User: The target is a heavy-metal-binding protein from Prevotellaceae, or possibly one domain of it.

Target sequence: MGLFSNKNKKTDFTIERQFVTTLPSIKGYEIVEQRGLCYQYSITYDLDSCLDKLLKKAYKAGCNAFVNLKIEKGPNYTVIYGDGVIINRQ

Starting minibinder: SEEIKERLKALLEKGSNDLSSAVDSGDLQGAINALRFLLKVAAEAVKAAGPNLPYKEGGFVFDRRNIFSEESKKKMKELIDFISKLLQ

In silico complex, binder last:
């Protein structure tokens, strides 16, 4: 048992990070459905928080992967957007 | 700068017109393309707004399965208004 059990990689209500990419496809997998266009902005530049919110929106729309991820960061903002999709994992 | 904002206003108008046209004609791929374009304009508008960012955070999801629903059309208007406010 780890000293810190805050690693919640399997909370299961978001898209797995191995299926998140800036590229238009995920190597080894077929995109079977383009599902959602997702956008998240924040006046902070906490990328992980912004990404988590983006991926949860895509997951709620039924996506299991995220492609064409774009990140725009500045001193006072983070903007992140892209395409939620369904890949054939099996 | 004001010149960047004016160019972005022109891009917003183009994207909004393209989106409206696609929605009116039921062109699913056209609507998706116009929305993708508008999301890019939104990102540039946030950059151009500088210290005048209006709100703490927010987000949009456009679900392909119901892109022409009244709910999605409302979100399209909210996206356009969001960009417009950033470019004031």
């Amino acid at each position: 048992m780890g000293l810190f059990s805050n690693k919640n990689k399997k909370t299961d209500f978001t898209i797995e990070r191995q299926f998140v990419t800036t590229l238009p496809s995920i190597k080894g997998y077929e995109i079977v459905e383009q599902r959602g266009l997702c956008y998240q902005y924040s006046i902070t530049y906490d990328l992980d928080s912004c990404l988590d919110k983006l991926l949860k929106k895509a997951y709620k729309a039924g996506c299991n992967a995220f492609v064409n991820l774009k990140i725009e960061k500045g001193p006072n903002y983070t903007v992140i957007y892209g395409d939620g999709v369904i890949i054939n994992r099996q | 700068s004001e010149e960047i904002k004016e160019r972005l206003k022109a891009l917003l108008e183009k994207g909004s017109n393209d989106l409206s046209s696609a929605v009116d004609s039921g062109d699913l791929q056209g609507a998706i393309n116009a929305l993708r374009f508008l999301l890019k304009v939104a990102a540039e508008a946030v950059k151009a707004a500088g210290p005048n960012l209006p709100y703490k955070e927010g987000g949009f999801v456009f679900d392909r399965r119901n892109i022409f629903s009244e709910e999605s059309k409302k979100k399209m208007k909210e996206l356009i208004d969001f960009i417009s406010k950033l470019l004031q």

All structures, and every verdict on whether a mutation strengthens, weakens or maintains binding, are computed rather than measured. What does Leu39Phe do in the binder's second helix?

Advisor: It is predicted to improve binding and becomes the baseline. Leucine touches only target Tyr39, whereas phenylalanine also reaches Leu37, Cys38 and Tyr81 on the target's strands. The broad ring probably covers this hydrophobic, aromatic surface more fully.

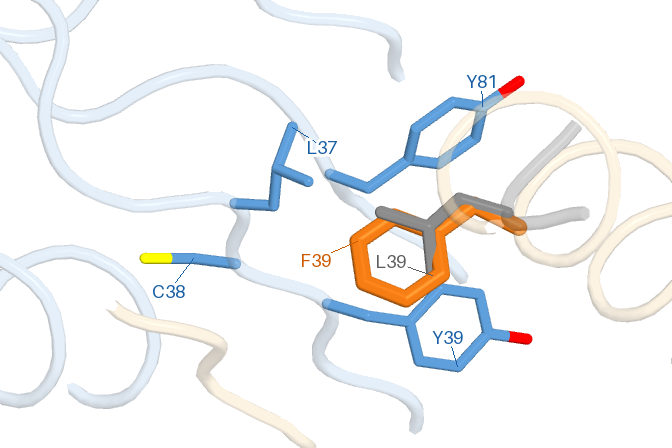
Leu39Phe, with the old side chain in gray, the new in orange, and target Leu37, Cys38, Tyr39 and Tyr81 in blue. Each close-up shows one of several predicted models, with close polar atoms joined by dashes; some don't hold up in repeat predictions, and the text doesn't count them.

User: What about Gly59Leu with Phe60Ile, in the binder's strand?

Advisor: Predicted binding is about the same, so the baseline stays. Leucine adds contact with target Gln40, Leu54 and Lys57. Isoleucine keeps the backbone hydrogen bond to target Tyr39 but loses the ring's packing against it. A gain and a loss may cancel.

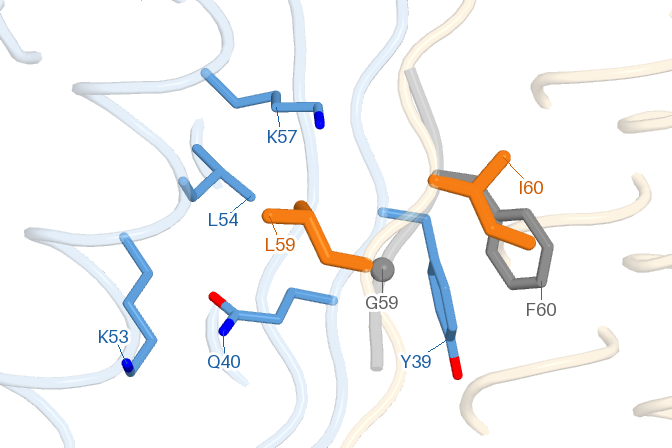
Gly59Leu and Phe60Ile with target Tyr39, Gln40, Leu54 and Lys57.

User: And Ile32Val, in the binder's second helix?

Advisor: This design comes out ahead in the prediction and is carried forward. Both side chains rest on target Leu37. Elsewhere, binder Phe62 gains packing on that leucine, and binder Lys40 meets target Tyr81. The smaller valine may let its neighbours settle closer.

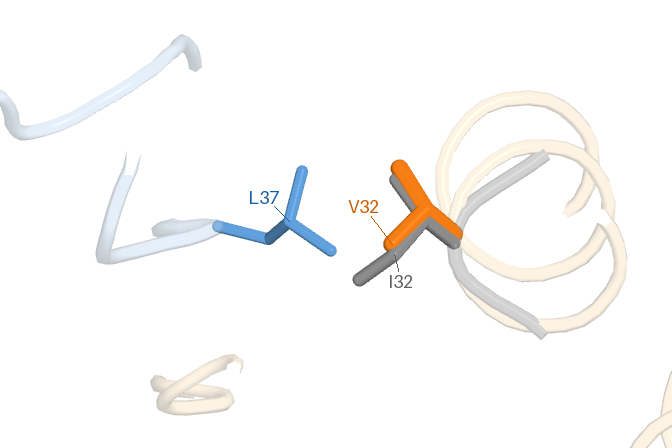
Ile32Val beside target Leu37.

User: How does Glu44Asn fare in the same helix?

Advisor: It ties with the baseline in silico and is not kept. Glutamate sits near the like charge of target Glu72, while neutral asparagine only grazes that residue. Any repulsion there seems to cost little.

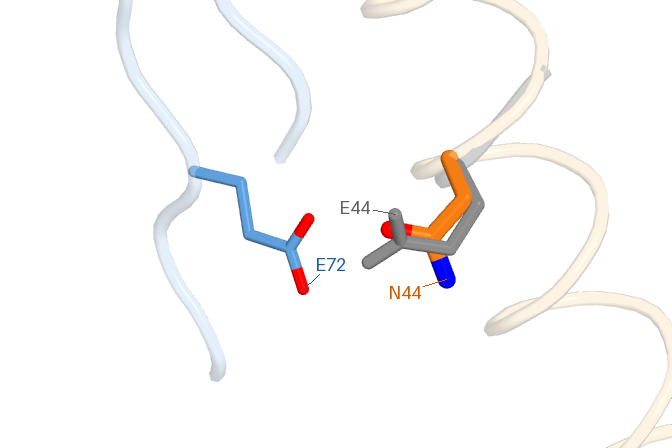
Glu44Asn beside target Glu72.

User: What happens with Val61Leu in the binder's strand?

Advisor: The prediction is essentially unchanged, and valine stays. It lies against target Cys38, whereas leucine merely brushes that residue and its surroundings. This side-chain contact appears to contribute little.

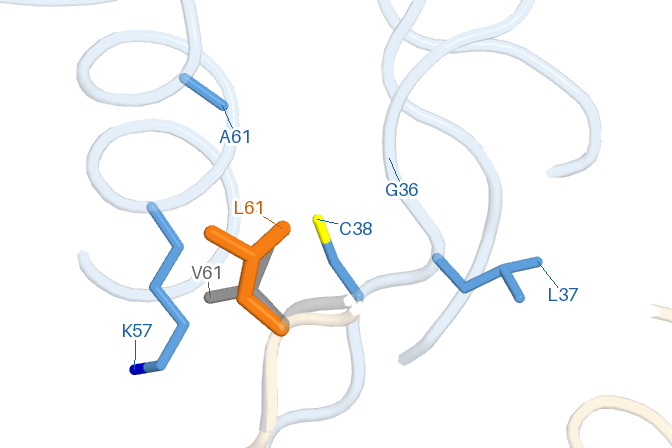
Val61Leu with target Gly36, Leu37, Cys38, Lys57 and Ala61.

User: Suppose the binder takes Leu53Trp in the loop before its strand, together with Gly59Asp.

Advisor: The pair comes out level in the prediction, so neither is kept. Tryptophan retains leucine's contact with target Ile43 and adds target Tyr41. Aspartate meets target Gln40 and forms a salt bridge with target Lys57, both of which glycine hardly reaches. The extra contacts bring no evident net benefit.

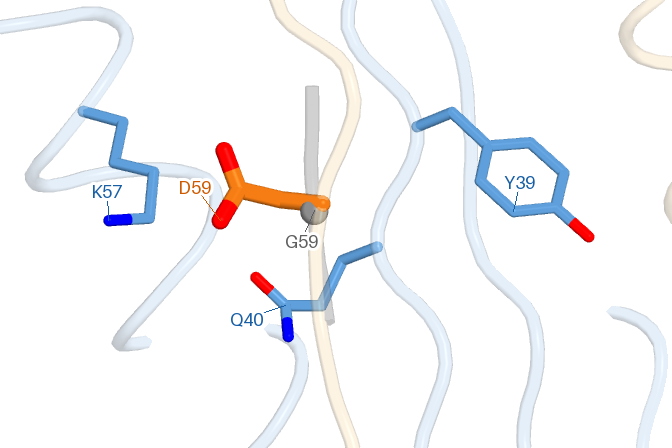
Gly59Asp with target Tyr39, Gln40 and Lys57.

User: What about Leu53Phe alone?

Advisor: It preserves predicted binding, and the baseline stands. Like tryptophan, phenylalanine extends from target Ile43 to Tyr41, suggesting that a ring here offers little beyond what leucine supplies.

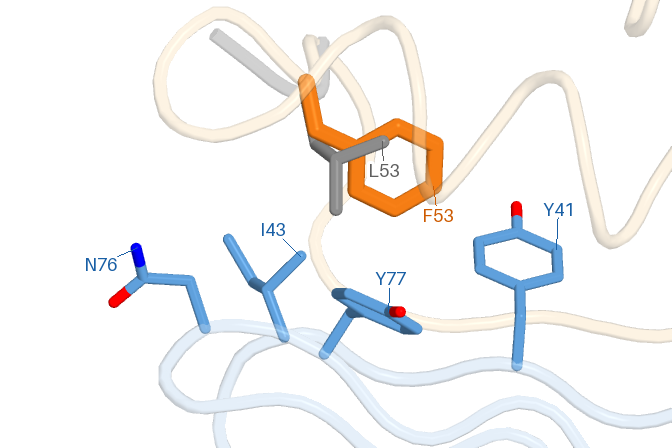
Leu53Phe with target Tyr41, Ile43, Asn76 and Tyr77.

User: What does Lys56Asp do in that binder loop?

Advisor: It makes little difference in silico and is left out. Both residues lean on target Ile43 and share a backbone hydrogen bond with it. That bond needs no particular side chain, which may be why reversing the charge is tolerated.

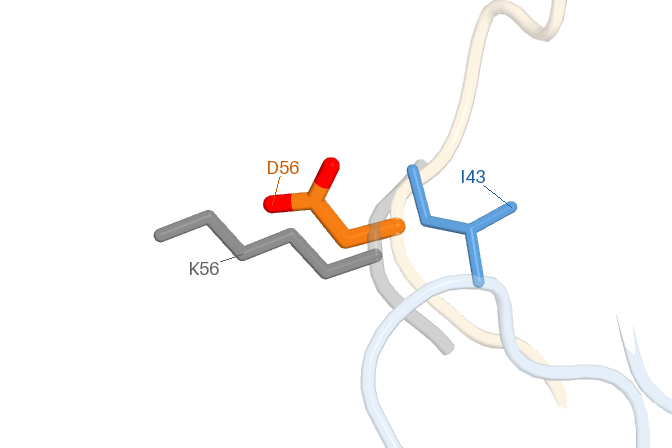
Lys56Asp beside target Ile43.

User: And Glu44Asp in the binder's second helix?

Advisor: The design matches the baseline in the prediction, so glutamate remains. The shorter acid still lies near target Glu72. With asparagine also making no difference, charge at this position seems unimportant.

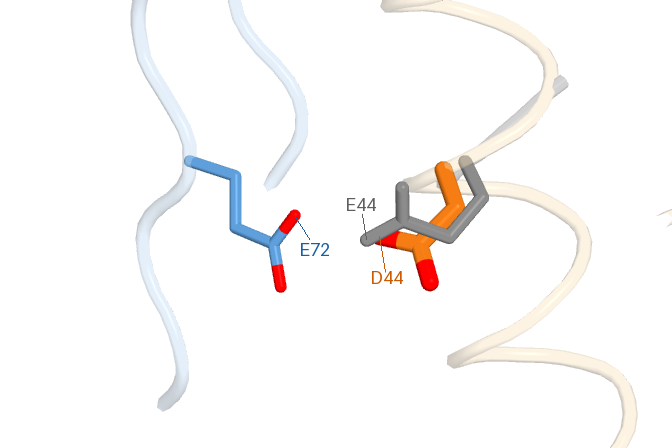
Glu44Asp beside target Glu72.

User: How about Pro51Gln, in the loop after that helix?

Advisor: Predicted binding holds steady, and the baseline is unchanged. Proline and glutamine both just skim target Asn76, so little changes at the interface.

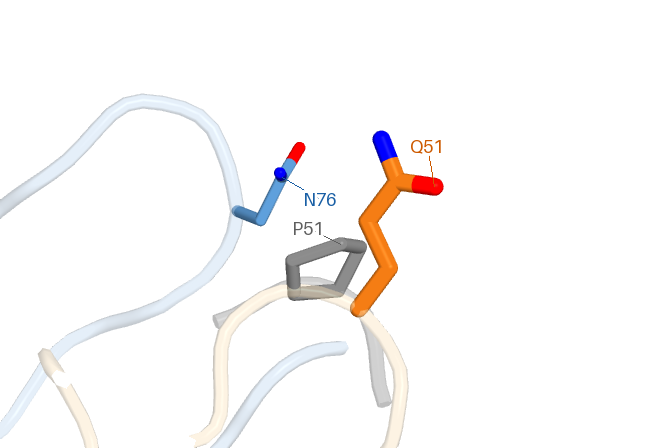
Pro51Gln beside target Asn76.

User: What does Phe62Ser do in the binder's strand?

Advisor: It is predicted to impair binding severely and is dropped. Serine maintains the backbone hydrogen bond with target Leu37, but the ring's packing on that leucine disappears. Strand pairing alone seems insufficient here, probably because a small polar side chain leaves hydrophobic surface uncovered.

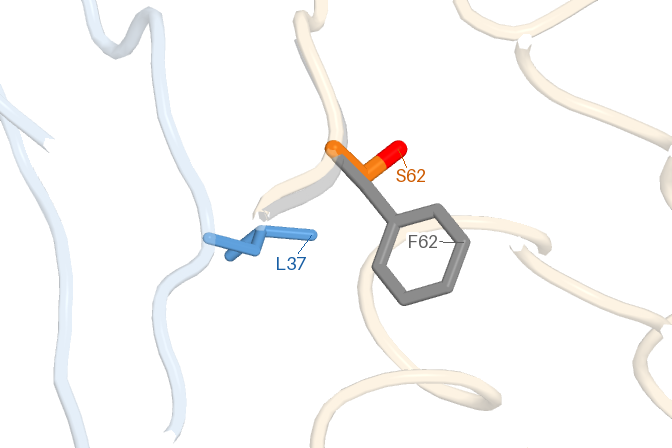
Phe62Ser beside target Leu37.

User: What about Ala43Lys in the binder's second helix, with Leu53Ala in the loop?

Advisor: This is a poorer predicted binder, and neither mutation is kept. Binder Ala43 sits on target Val79; lysine also reaches target Glu72 and Tyr81, while binder Lys40 loses contact with that tyrosine. In the loop, alanine gives up most of leucine's contact with target Ile43. Crowding by lysine, lost loop packing or both could be responsible.

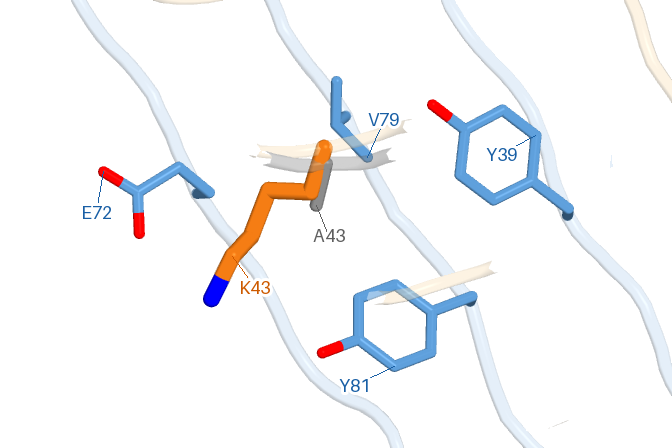
Ala43Lys with target Tyr39, Glu72, Val79 and Tyr81.

User: And Gly59Val in the strand, with Phe82Met in the binder's third helix?

Advisor: They perform on a par with the baseline in silico, so it stays. Valine gains contact with target Gln40 and Lys57, although binder Gly58 loses its hydrogen bond to that glutamine. Methionine lies on target Tyr39, where phenylalanine lay on target Tyr41. These look like roughly even trades.

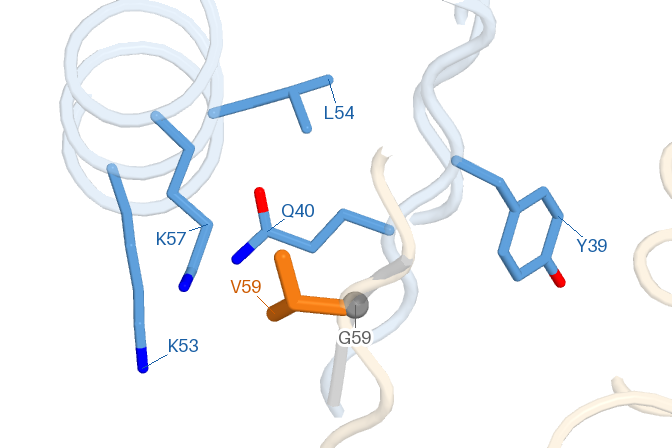
Gly59Val with target Tyr39, Gln40 and Lys57.

User: How does the binder fare with Lys40Ala in its second helix and Glu57Phe in its strand?

Advisor: The predicted outcome is a tie, and both are set aside. Alanine largely loses lysine's contact with target Tyr81. Phenylalanine stays against target Ser42 but exchanges glutamate's salt bridge to target Lys53 for packing on target Tyr45. Neither lost interaction appears essential in this combination.

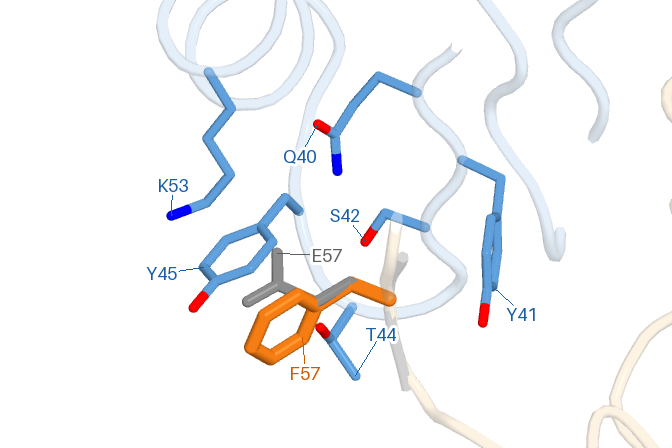
Glu57Phe with target Ser42, Tyr45 and Lys53.

User: What about Pro51Tyr in the binder's loop?

Advisor: It leaves predicted binding about where it was, so proline stays. Tyrosine makes fuller contact with target Asn76, and the backbone of binder Gly50 gains a hydrogen bond to that residue. Losses elsewhere, including binder Lys47 against target Tyr77, may offset this.

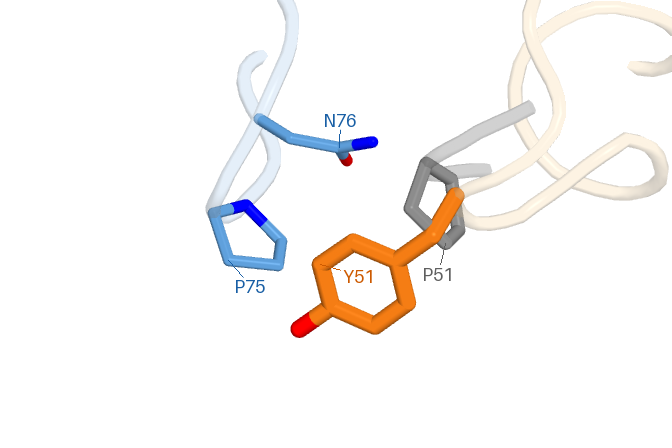
Pro51Tyr with target Pro75 and Asn76.

User: What happens when the binder combines Phe39Asp and Phe62Met?

Advisor: The design underperforms by a wide margin in silico and is discarded. Aspartate still touches target Tyr39 and Tyr81 but loses target Leu37 and Cys38, and it puts a charge on a largely nonpolar surface. Methionine keeps the backbone bond to target Leu37 without the ring's packing. Taking both rings off that leucine is the likely cause, though their shares cannot be separated.

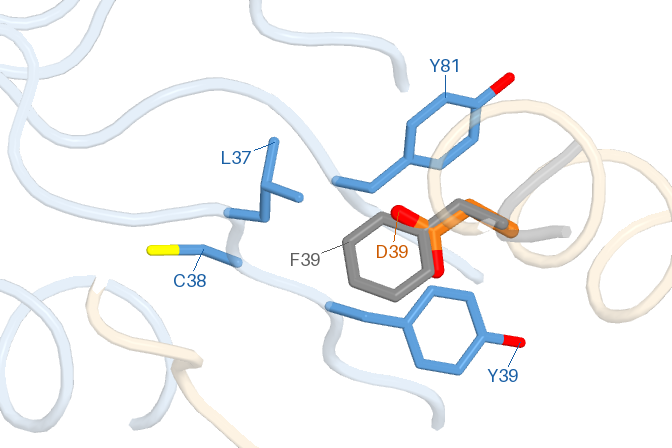
Phe39Asp with target Leu37, Cys38, Tyr39 and Tyr81.

User: And Phe39Ile by itself?

Advisor: It comes out behind in the prediction, so phenylalanine remains. Isoleucine reaches target Leu37, Tyr39 and Tyr81 but misses Cys38. Since leucine also trails phenylalanine, hydrophobicity alone seems insufficient, and the ring's size and flat shape probably matter.

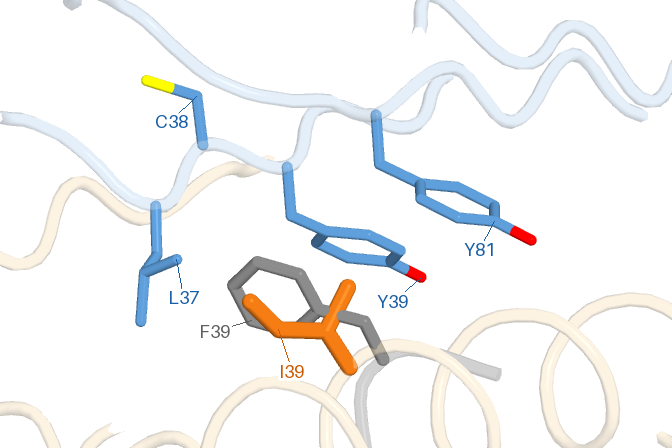
Phe39Ile with target Leu37, Cys38, Tyr39 and Tyr81.

User: What about Glu57Ser with Gly59Ser in the binder's strand?

Advisor: The pair outperforms the baseline in silico and replaces it. Binder Ser57 keeps contact with target Ser42, gives up the salt bridge to target Lys53 and meets target Tyr45. Binder Ser59 settles against target Gln40 and Lys57, which glycine scarcely touches. Other side chains make similar contacts in designs that only tie, so contacts alone do not explain the gain. Replacing flexible glycine with little added bulk may help, but neither serine can be credited separately.

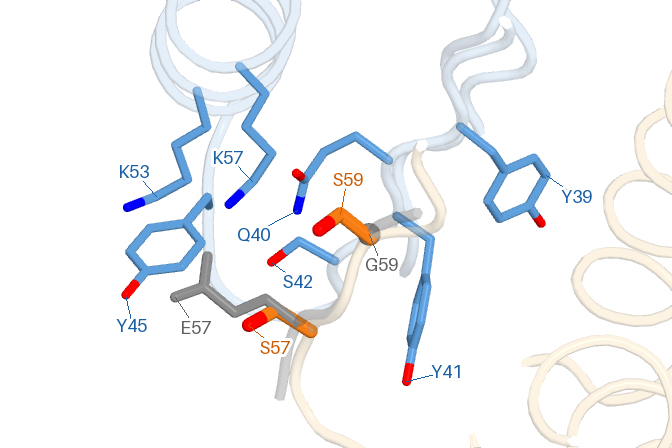
Glu57Ser and Gly59Ser with target Gln40, Ser42, Tyr45, Lys53 and Lys57.

User: Which design is best overall?

Advisor: The one carrying Ile32Val, Leu39Phe, Glu57Ser and Gly59Ser. It is a far better predicted binder than the start, and its interface is modelled with confidence.

Final sequence: SEEIKERLKALLEKGSNDLSSAVDSGDLQGAVNALRFLFKVAAEAVKAAGPNLPYKSGSFVFDRRNIFSEESKKKMKELIDFISKLLQ

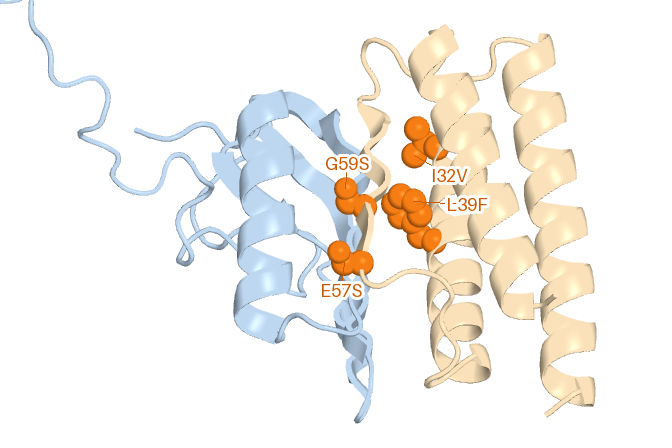
The whole final complex, with the target in pale blue, the binder in pale orange and side chains that differ from the start as orange spheres.

User: What does this target want from a binder?

Advisor: The predictions favor hydrophobic cover around target Leu37. Binder Phe39 spans target Leu37, Cys38, Tyr39 and Tyr81, while binder Phe62 meets the same leucine from the strand. Phenylalanine does best among the residues tried at both positions, and valine is preferred to isoleucine at binder position 32.

Beside this cluster, the modelled backbones pair up, with binder residues 56, 58, 60 and 62 bonding to target Ile43, Tyr41, Tyr39 and Leu37, respectively. Along that stretch, small polar serines at binder positions 57 and 59 are favored as a pair.

The predictions argue against replacing binder Phe39 with an aliphatic residue, shrinking Phe62 to a small polar one, removing both rings, or combining lysine at binder position 43 with alanine at 53. Binder positions 44, 51, 56 and 61 tolerate the substitutions tried, and neither larger rings at 53 nor charge changes at 44 and 56 offer a predicted advantage.